# Reading a nanobody interface with Toxin ParE1/3/4

Our starting design was a 120-residue nanobody that sat across a strand and the neighbouring helices of its target, Toxin ParE1/3/4.

Target sequence: MEYFVKIMPSAQENLEDIIYYIALDSPDRAASFAKDLVASISNTLSTLPEGGAKHKGNIRKISYRGYTAFYRVKKYEKLVEILHFVNLSKPLVNRGIDFERID

Starting nanobody: QLQLVESGGGLVQAGGSMRLSCAASGTSSPKSMGWHRQAPGKQRELVARILGTVTDYDDSVKGRFTISRDNTKNTVYLQMNSLKVEDTAVYYCAASRIPIDSNLFGLMYWGQGTQVTVSS

Modelled complex:
Amino acid sequence: MEYFVKIMPSAQENLEDIIYYIALDSPDRAASFAKDLVASISNTLSTLPEGGAKHKGNIRKISYRGYTAFYRVKKYEKLVEILHFVNLSKPLVNRGIDFERID
Amino acid sequence: QLQLVESGGGLVQAGGSMRLSCAASGTSSPKSMGWHRQAPGKQRELVARILGTVTDYDDSVKGRFTISRDNTKNTVYLQMNSLKVEDTAVYYCAASRIPIDSNLFGLMYWGQGTQVTVSS
Repeated sequence: MEYFVKIMPSAQENLEDIIYYIALDSPDRAASFAKDLVASISNTLSTLPEGGAKHKGNIRKISYRGYTAFYRVKKYEKLVEILHFVNLSKPLVNRGIDFERID
Repeated sequence: QLQLVESGGGLVQAGGSMRLSCAASGTSSPKSMGWHRQAPGKQRELVARILGTVTDYDDSVKGRFTISRDNTKNTVYLQMNSLKVEDTAVYYCAASRIPIDSNLFGLMYWGQGTQVTVSS
């Protein structure tokens, strides 16, 4: 029983930021990494939507290679909505992000 | 690589029915398949999608359109009943090797489109 995974506009903006930062060193690596990040997290959440750690309320989180996806599960629709991608391993990049307000 | 070929479009009277088919060929079977449409002057919009046994429909087609898939042929179908003039559009088959519905990083594959014209 599989779930569709939707990358919400806010998460798409986060991915653009991730690509930009990696592309300062390697433009080709940045695109390939973002593609791998999306594919790996989406495949996992499709079959294990409740596999991520609880964050707050109905929001869960799951990490891949230093990046954390914050998401929610809509069981009735068989849908996972990814709300944000953040780089918890680089605190300076995440400065100003209020993780308590991710919903 | 994944290649998608649509068939079954054409001209139909309002109230009529039409069935679209889309065959996927390539080195791997897609995880998700679906149909999008683009009417003149409008953006491409989702019509229906299927992932395993899970289906999802745009509200404008619920109860009239049915998506189904034959996994042995890697072929997705769109049965369109009770067609309206507003259904006139180019219909595009879409597929992905991952369970997403976004065209991020070229992760979605698209067919060339097939015209559906509903006349009054």

With each chain numbered sequentially, the binder's CDR2 gathered around target F4, and K31 in CDR1 formed a salt bridge with target E2. CDR3 made a backbone hydrogen bond to target V5 and laid hydrophobic side chains against the helices. All structures and binding changes here were computed, not measured. Each trial was compared with the best design up to that point, the parent sequence.

## Trial 1: L104H

We begin with L104H, which decreased predicted affinity. This CDR3 leucine had rested against target I7 and Q12, and the more polar histidine may have suited that patch poorly. The variant could not be placed reliably, so its contacts were unknown.

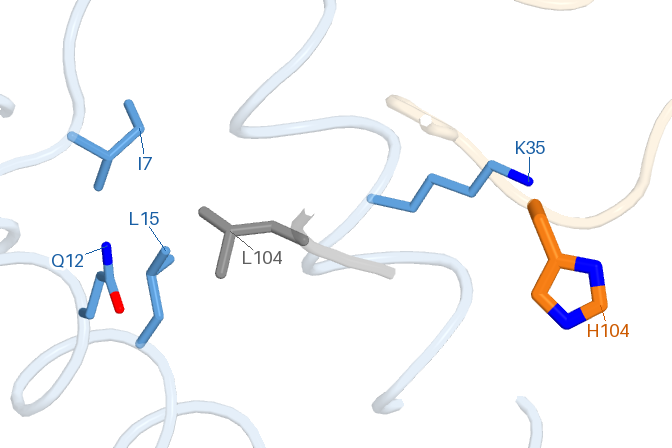
L104H overlaid on the parent pose, with the old side chain gray, the new one orange, and target I7, Q12, L15 and K35 blue. In every panel, a dashed line is a polar contact in that particular model; the discussion ignores those that don't recur across predictions.

## Trial 2: V54T

The CDR2 replacement V54T was predicted to boost binding. Threonine kept valine's contacts with target F4 and K78 and added a hydrogen bond to the backbone of target E2. A hydroxyl on a similarly shaped side chain apparently outweighed losses elsewhere, including binder K31's salt bridge. V54T was carried forward.

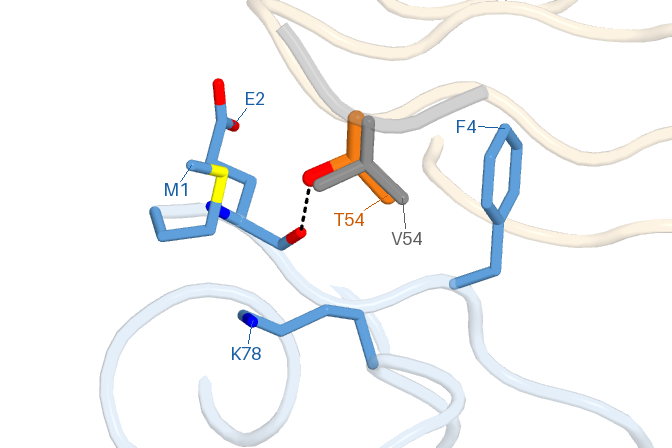
V54T beside target M1, E2, F4 and K78.

## Trial 3: K31I, P99R, I100W, S102Y

Together, K31I, P99R, I100W and S102Y sharply decreased predicted affinity. Of the four original residues, only P99 had been closely engaged, bonding to the backbone of target V5 and lying against S42, N43 and S46. Its loss was a plausible cause, but no dependable pose emerged to check.

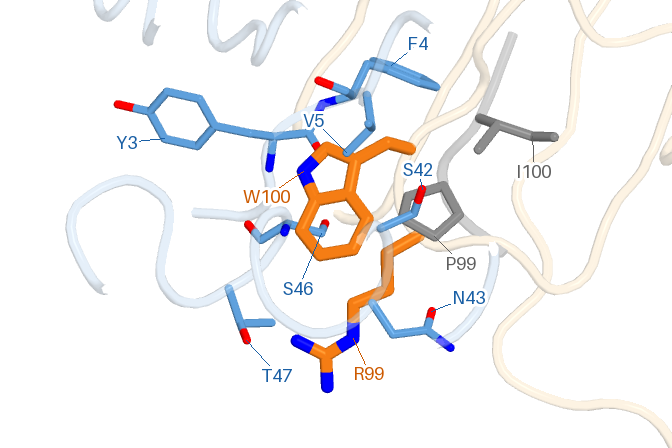
P99R and I100W overlaid near target V5, S42, N43 and S46.

## Trial 4: L107E

L107E was predicted to diminish binding greatly. The CDR3 leucine had covered target K35 and V38, and the variant found no convincing placement. Glutamate beside lysine might look attractive, but this spot probably favored nonpolar contact with the valine and the lysine's hydrocarbon stem.

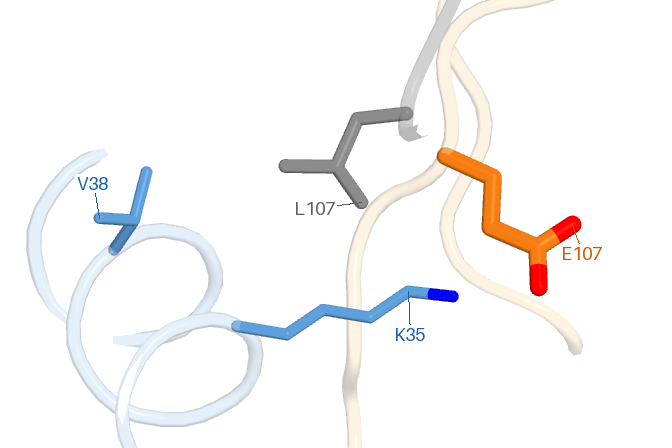
L107E overlaid near target K35 and V38.

## Trial 5: L51V, R97N, P99I, D101G

Predicted affinity decreased steeply with L51V, R97N, P99I and D101G. Binder L51 had touched target E2 and F4, while P99 and D101 both made backbone hydrogen bonds to target V5. Removing proline and adding glycine may have loosened that pairing, although the new pose was uncertain and no replacement was isolated.

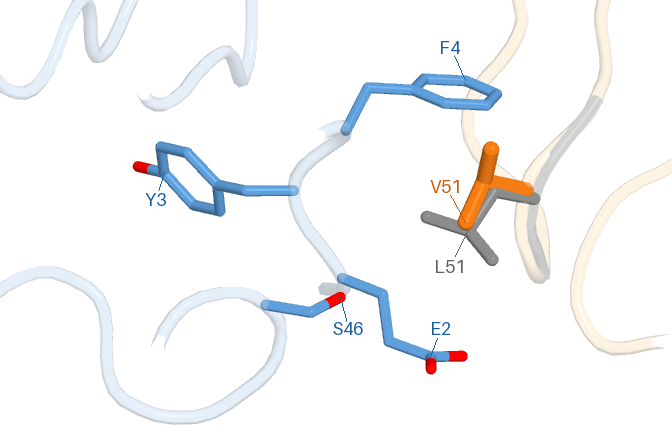
L51V overlaid near target E2, Y3, F4 and S46.

## Trial 6: P99Q

P99Q alone produced a large decrease in predicted affinity, with no reliable pose. Proline restricts the backbone, so it probably held CDR3 in shape for bonding to target V5 while its compact ring fitted against target S42, N43 and S46.

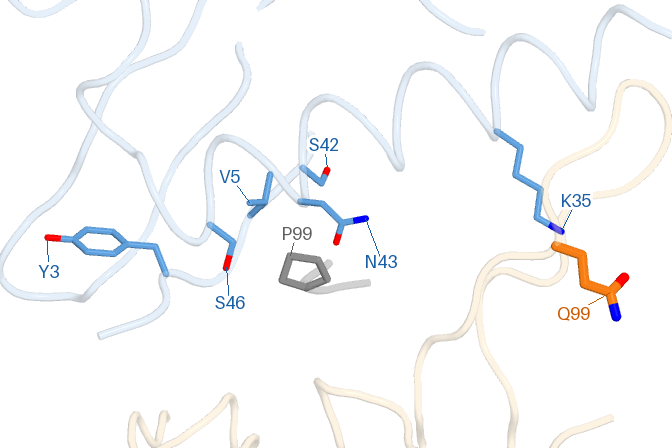
P99Q overlaid near target V5, S42, N43 and S46.

## Trial 7: I100F

Next door, I100F was predicted to diminish binding. Isoleucine had only grazed target V5, V38 and S42. Phenylalanine settled against V5, and binder F105 regained contact with target V38, so the contacts did not explain the loss.

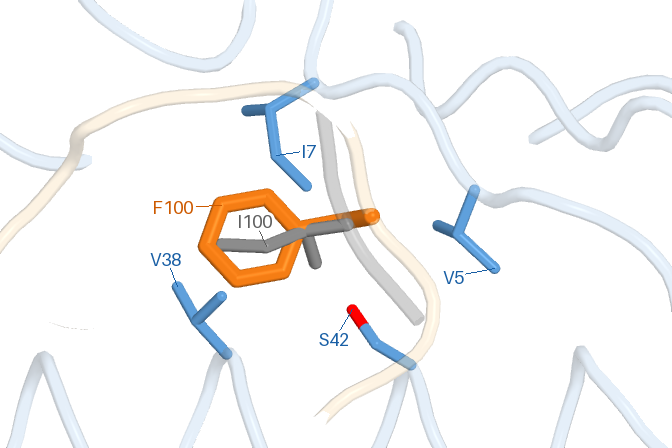
I100F among target V5, I7, V38 and S42.

## Trial 8: I100W

With I100W, predicted affinity also decreased. Despite its size, tryptophan only brushed target F4 and V5. Both aromatic replacements thus suggested that a bulky ring was awkward between the two binder residues bonding to the target strand.

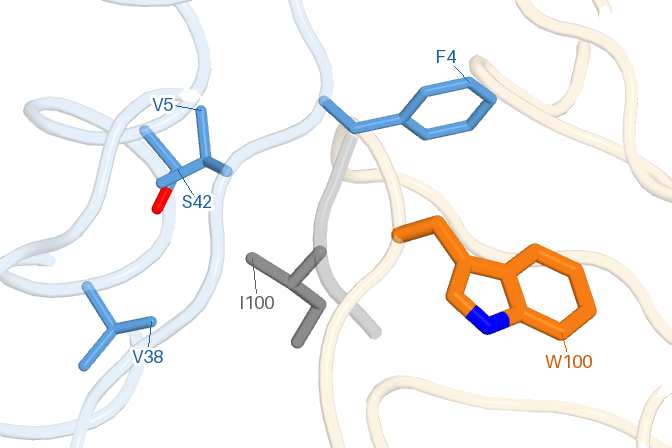
I100W among target F4, V5, V38 and S42.

## Trial 9: K31H, L51I, T54H, P99Y

The combination of K31H, L51I, T54H and P99Y was predicted to diminish binding severely. It removed both the threonine that bonded to target E2 and the proline beside target V5, leaving no trustworthy pose. Given P99Q, losing the proline may have been enough.

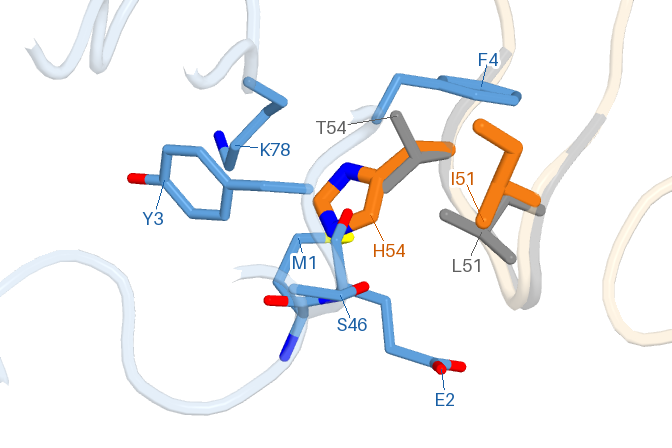
L51I and T54H overlaid near target E2, Y3, F4 and K78.

## Trial 10: T53A, I98E, L104V

Predicted affinity increased with T53A, I98E and L104V. Binder A53 made closer contact with target M1, and V104 preserved the contacts with target I7 and Q12. Binder E98 stayed against target A39 and gained a hydrogen bond to target N43, as did binder K31. The credit could not be divided, and all three replacements entered the parent sequence.

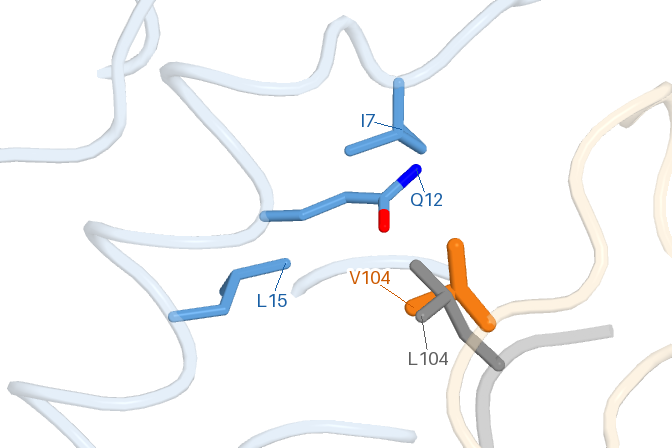
L104V beside target I7, Q12 and L15.

## Trial 11: D101V

D101V was predicted to boost binding. This CDR3 position retained its backbone bond to target V5 and its contact with K6, and now reached target F4 too. Valine favors extended strands and offers a nonpolar surface, which may explain why it did better than aspartate even beside a lysine. It was kept.

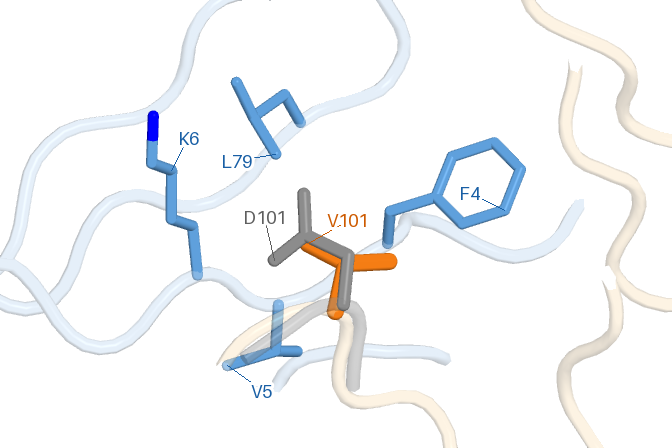
D101V beside target F4, V5, K6 and L79.

## Trial 12: A53T

Restoring threonine with A53T left predicted affinity about the same. In this background, either residue only skimmed target M1, suggesting that this CDR2 position mattered little. The parent sequence retained alanine.

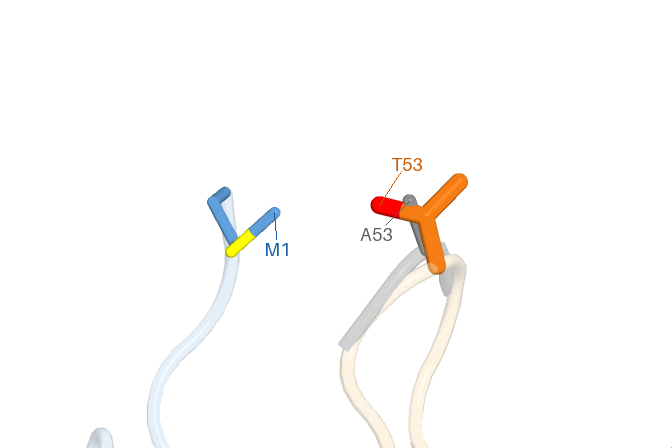
A53T beside target M1.

## Trial 13: V104I

V104I made no appreciable difference to predicted affinity. Isoleucine kept the contact with target Q12 but lost that with I7, while binder A53 returned to target M1. The site seemed to tolerate either branched hydrocarbon, and valine stayed.

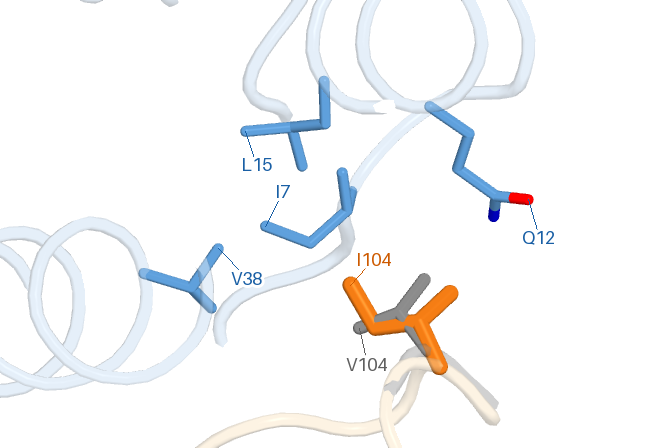
V104I among target I7, Q12, L15 and V38.

## Trial 14: S32Y

In CDR1, S32Y greatly decreased predicted affinity. Serine had made no consistent target contact, and the variant could not be positioned with confidence. Crowding by tyrosine in this particular background was possible, but the contacts offered no explanation.

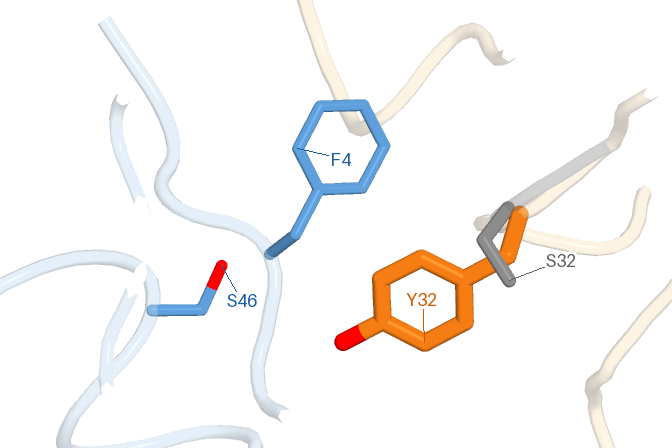
S32Y overlaid near target F4 and S46.

## Trial 15: S32Y, E98I, V104I, F105D

Combining S32Y with E98I, V104I and F105D increased predicted affinity, and all four were carried forward. Binder Y32 now lay against target F4. Binder I98 gave up the hydrogen bond to target N43 but covered V38 and A39, and binder I104 touched target I7.

Notice the cost: binder F105 had spanned target L15, I19, A34, K35 and V38, whereas aspartate scarcely reached K35. Perhaps the altered CDR3 let the nanobody accommodate a tyrosine that had been harmful alone, though no variant isolated the reason.

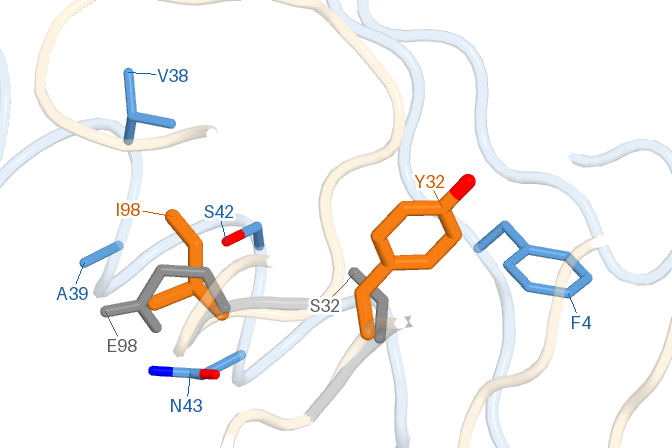
E98I and S32Y with target F4, V38, A39, S42 and N43.

## Trial 16: R49H, I50V, I104P

R49H, I50V and I104P together were predicted to diminish binding sharply, and gave no dependable pose. Binder R49 had leaned on target F4, which I50 hardly touched. Proline at 104 might have distorted CDR3 near target I7, but losing the arginine was another plausible cause.

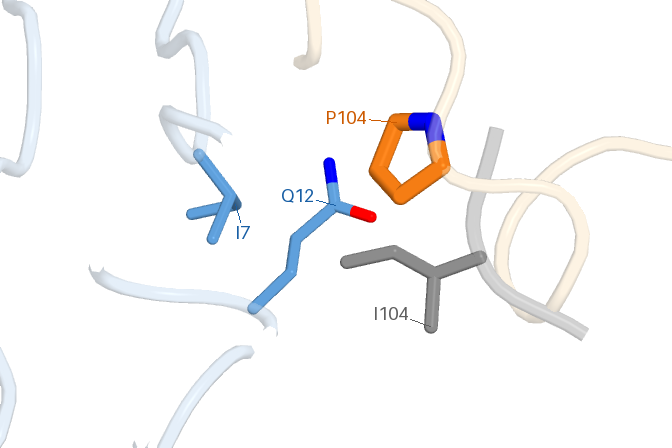
I104P overlaid near target I7 and Q12.

## Trial 17: R49L

On its own, R49L caused a large decrease in predicted affinity and left the placement uncertain. Arginine's long chain and flat charged end can lie against an aromatic ring such as target F4. Leucine's hydrophobicity was apparently no substitute.

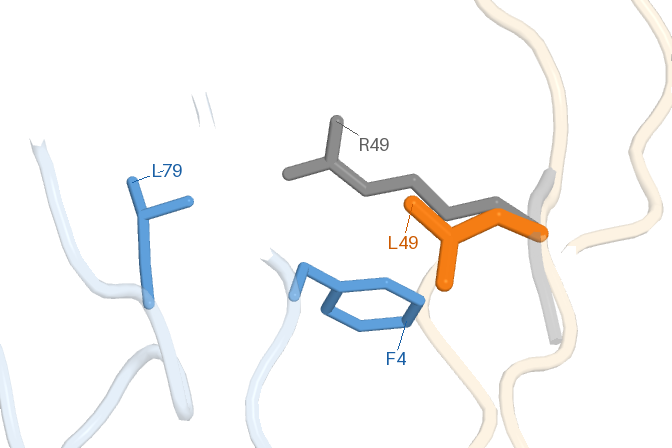
R49L overlaid near target F4 and L79.

## The resulting design: S32Y, T53A, V54T, D101V, L104I, F105D

The best design came from trial 15, with a confidently modelled interface and a large increase in predicted affinity over the start.

Final nanobody: QLQLVESGGGLVQAGGSMRLSCAASGTSSPKYMGWHRQAPGKQRELVARILGATTDYDDSVKGRFTISRDNTKNTVYLQMNSLKVEDTAVYYCAASRIPIVSNIDGLMYWGQGTQVTVSS

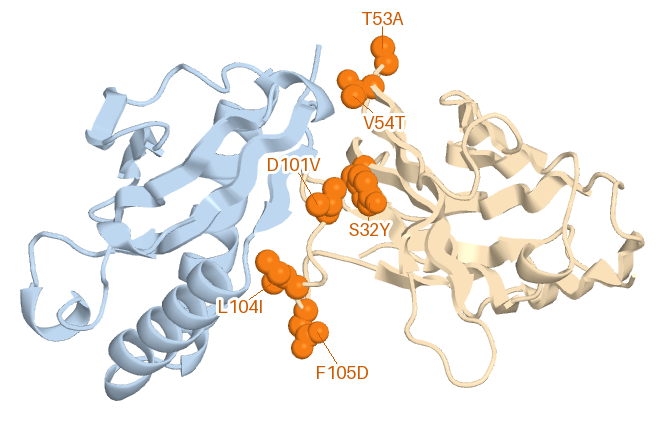
The whole final complex, with the target pale blue, the binder pale orange, and side chains that differ from the start as orange spheres.

So what did this target want? The predictions favored a binder that paired with the backbone of target V5, using proline at 99 and valine at 101, with S102 bonding to the backbone of target I7. They favored surrounding target F4 with binder R49, L51, T54, D56 and V101, the threonine also bonding to target E2. Tyrosine at 32 joined that group only alongside changes in CDR3.

Elsewhere, the predictions favored leucine at 107 against target K35 and V38, and a branched hydrocarbon at 104 near target I7. Binder position 53 was permissive, while 98 and 105 each accepted a hydrophobic or an acidic residue within the combinations tried. The changes to avoid were replacing P99, trading R49 for leucine, and placing aromatic rings at 100, histidine at 104 or glutamate at 107.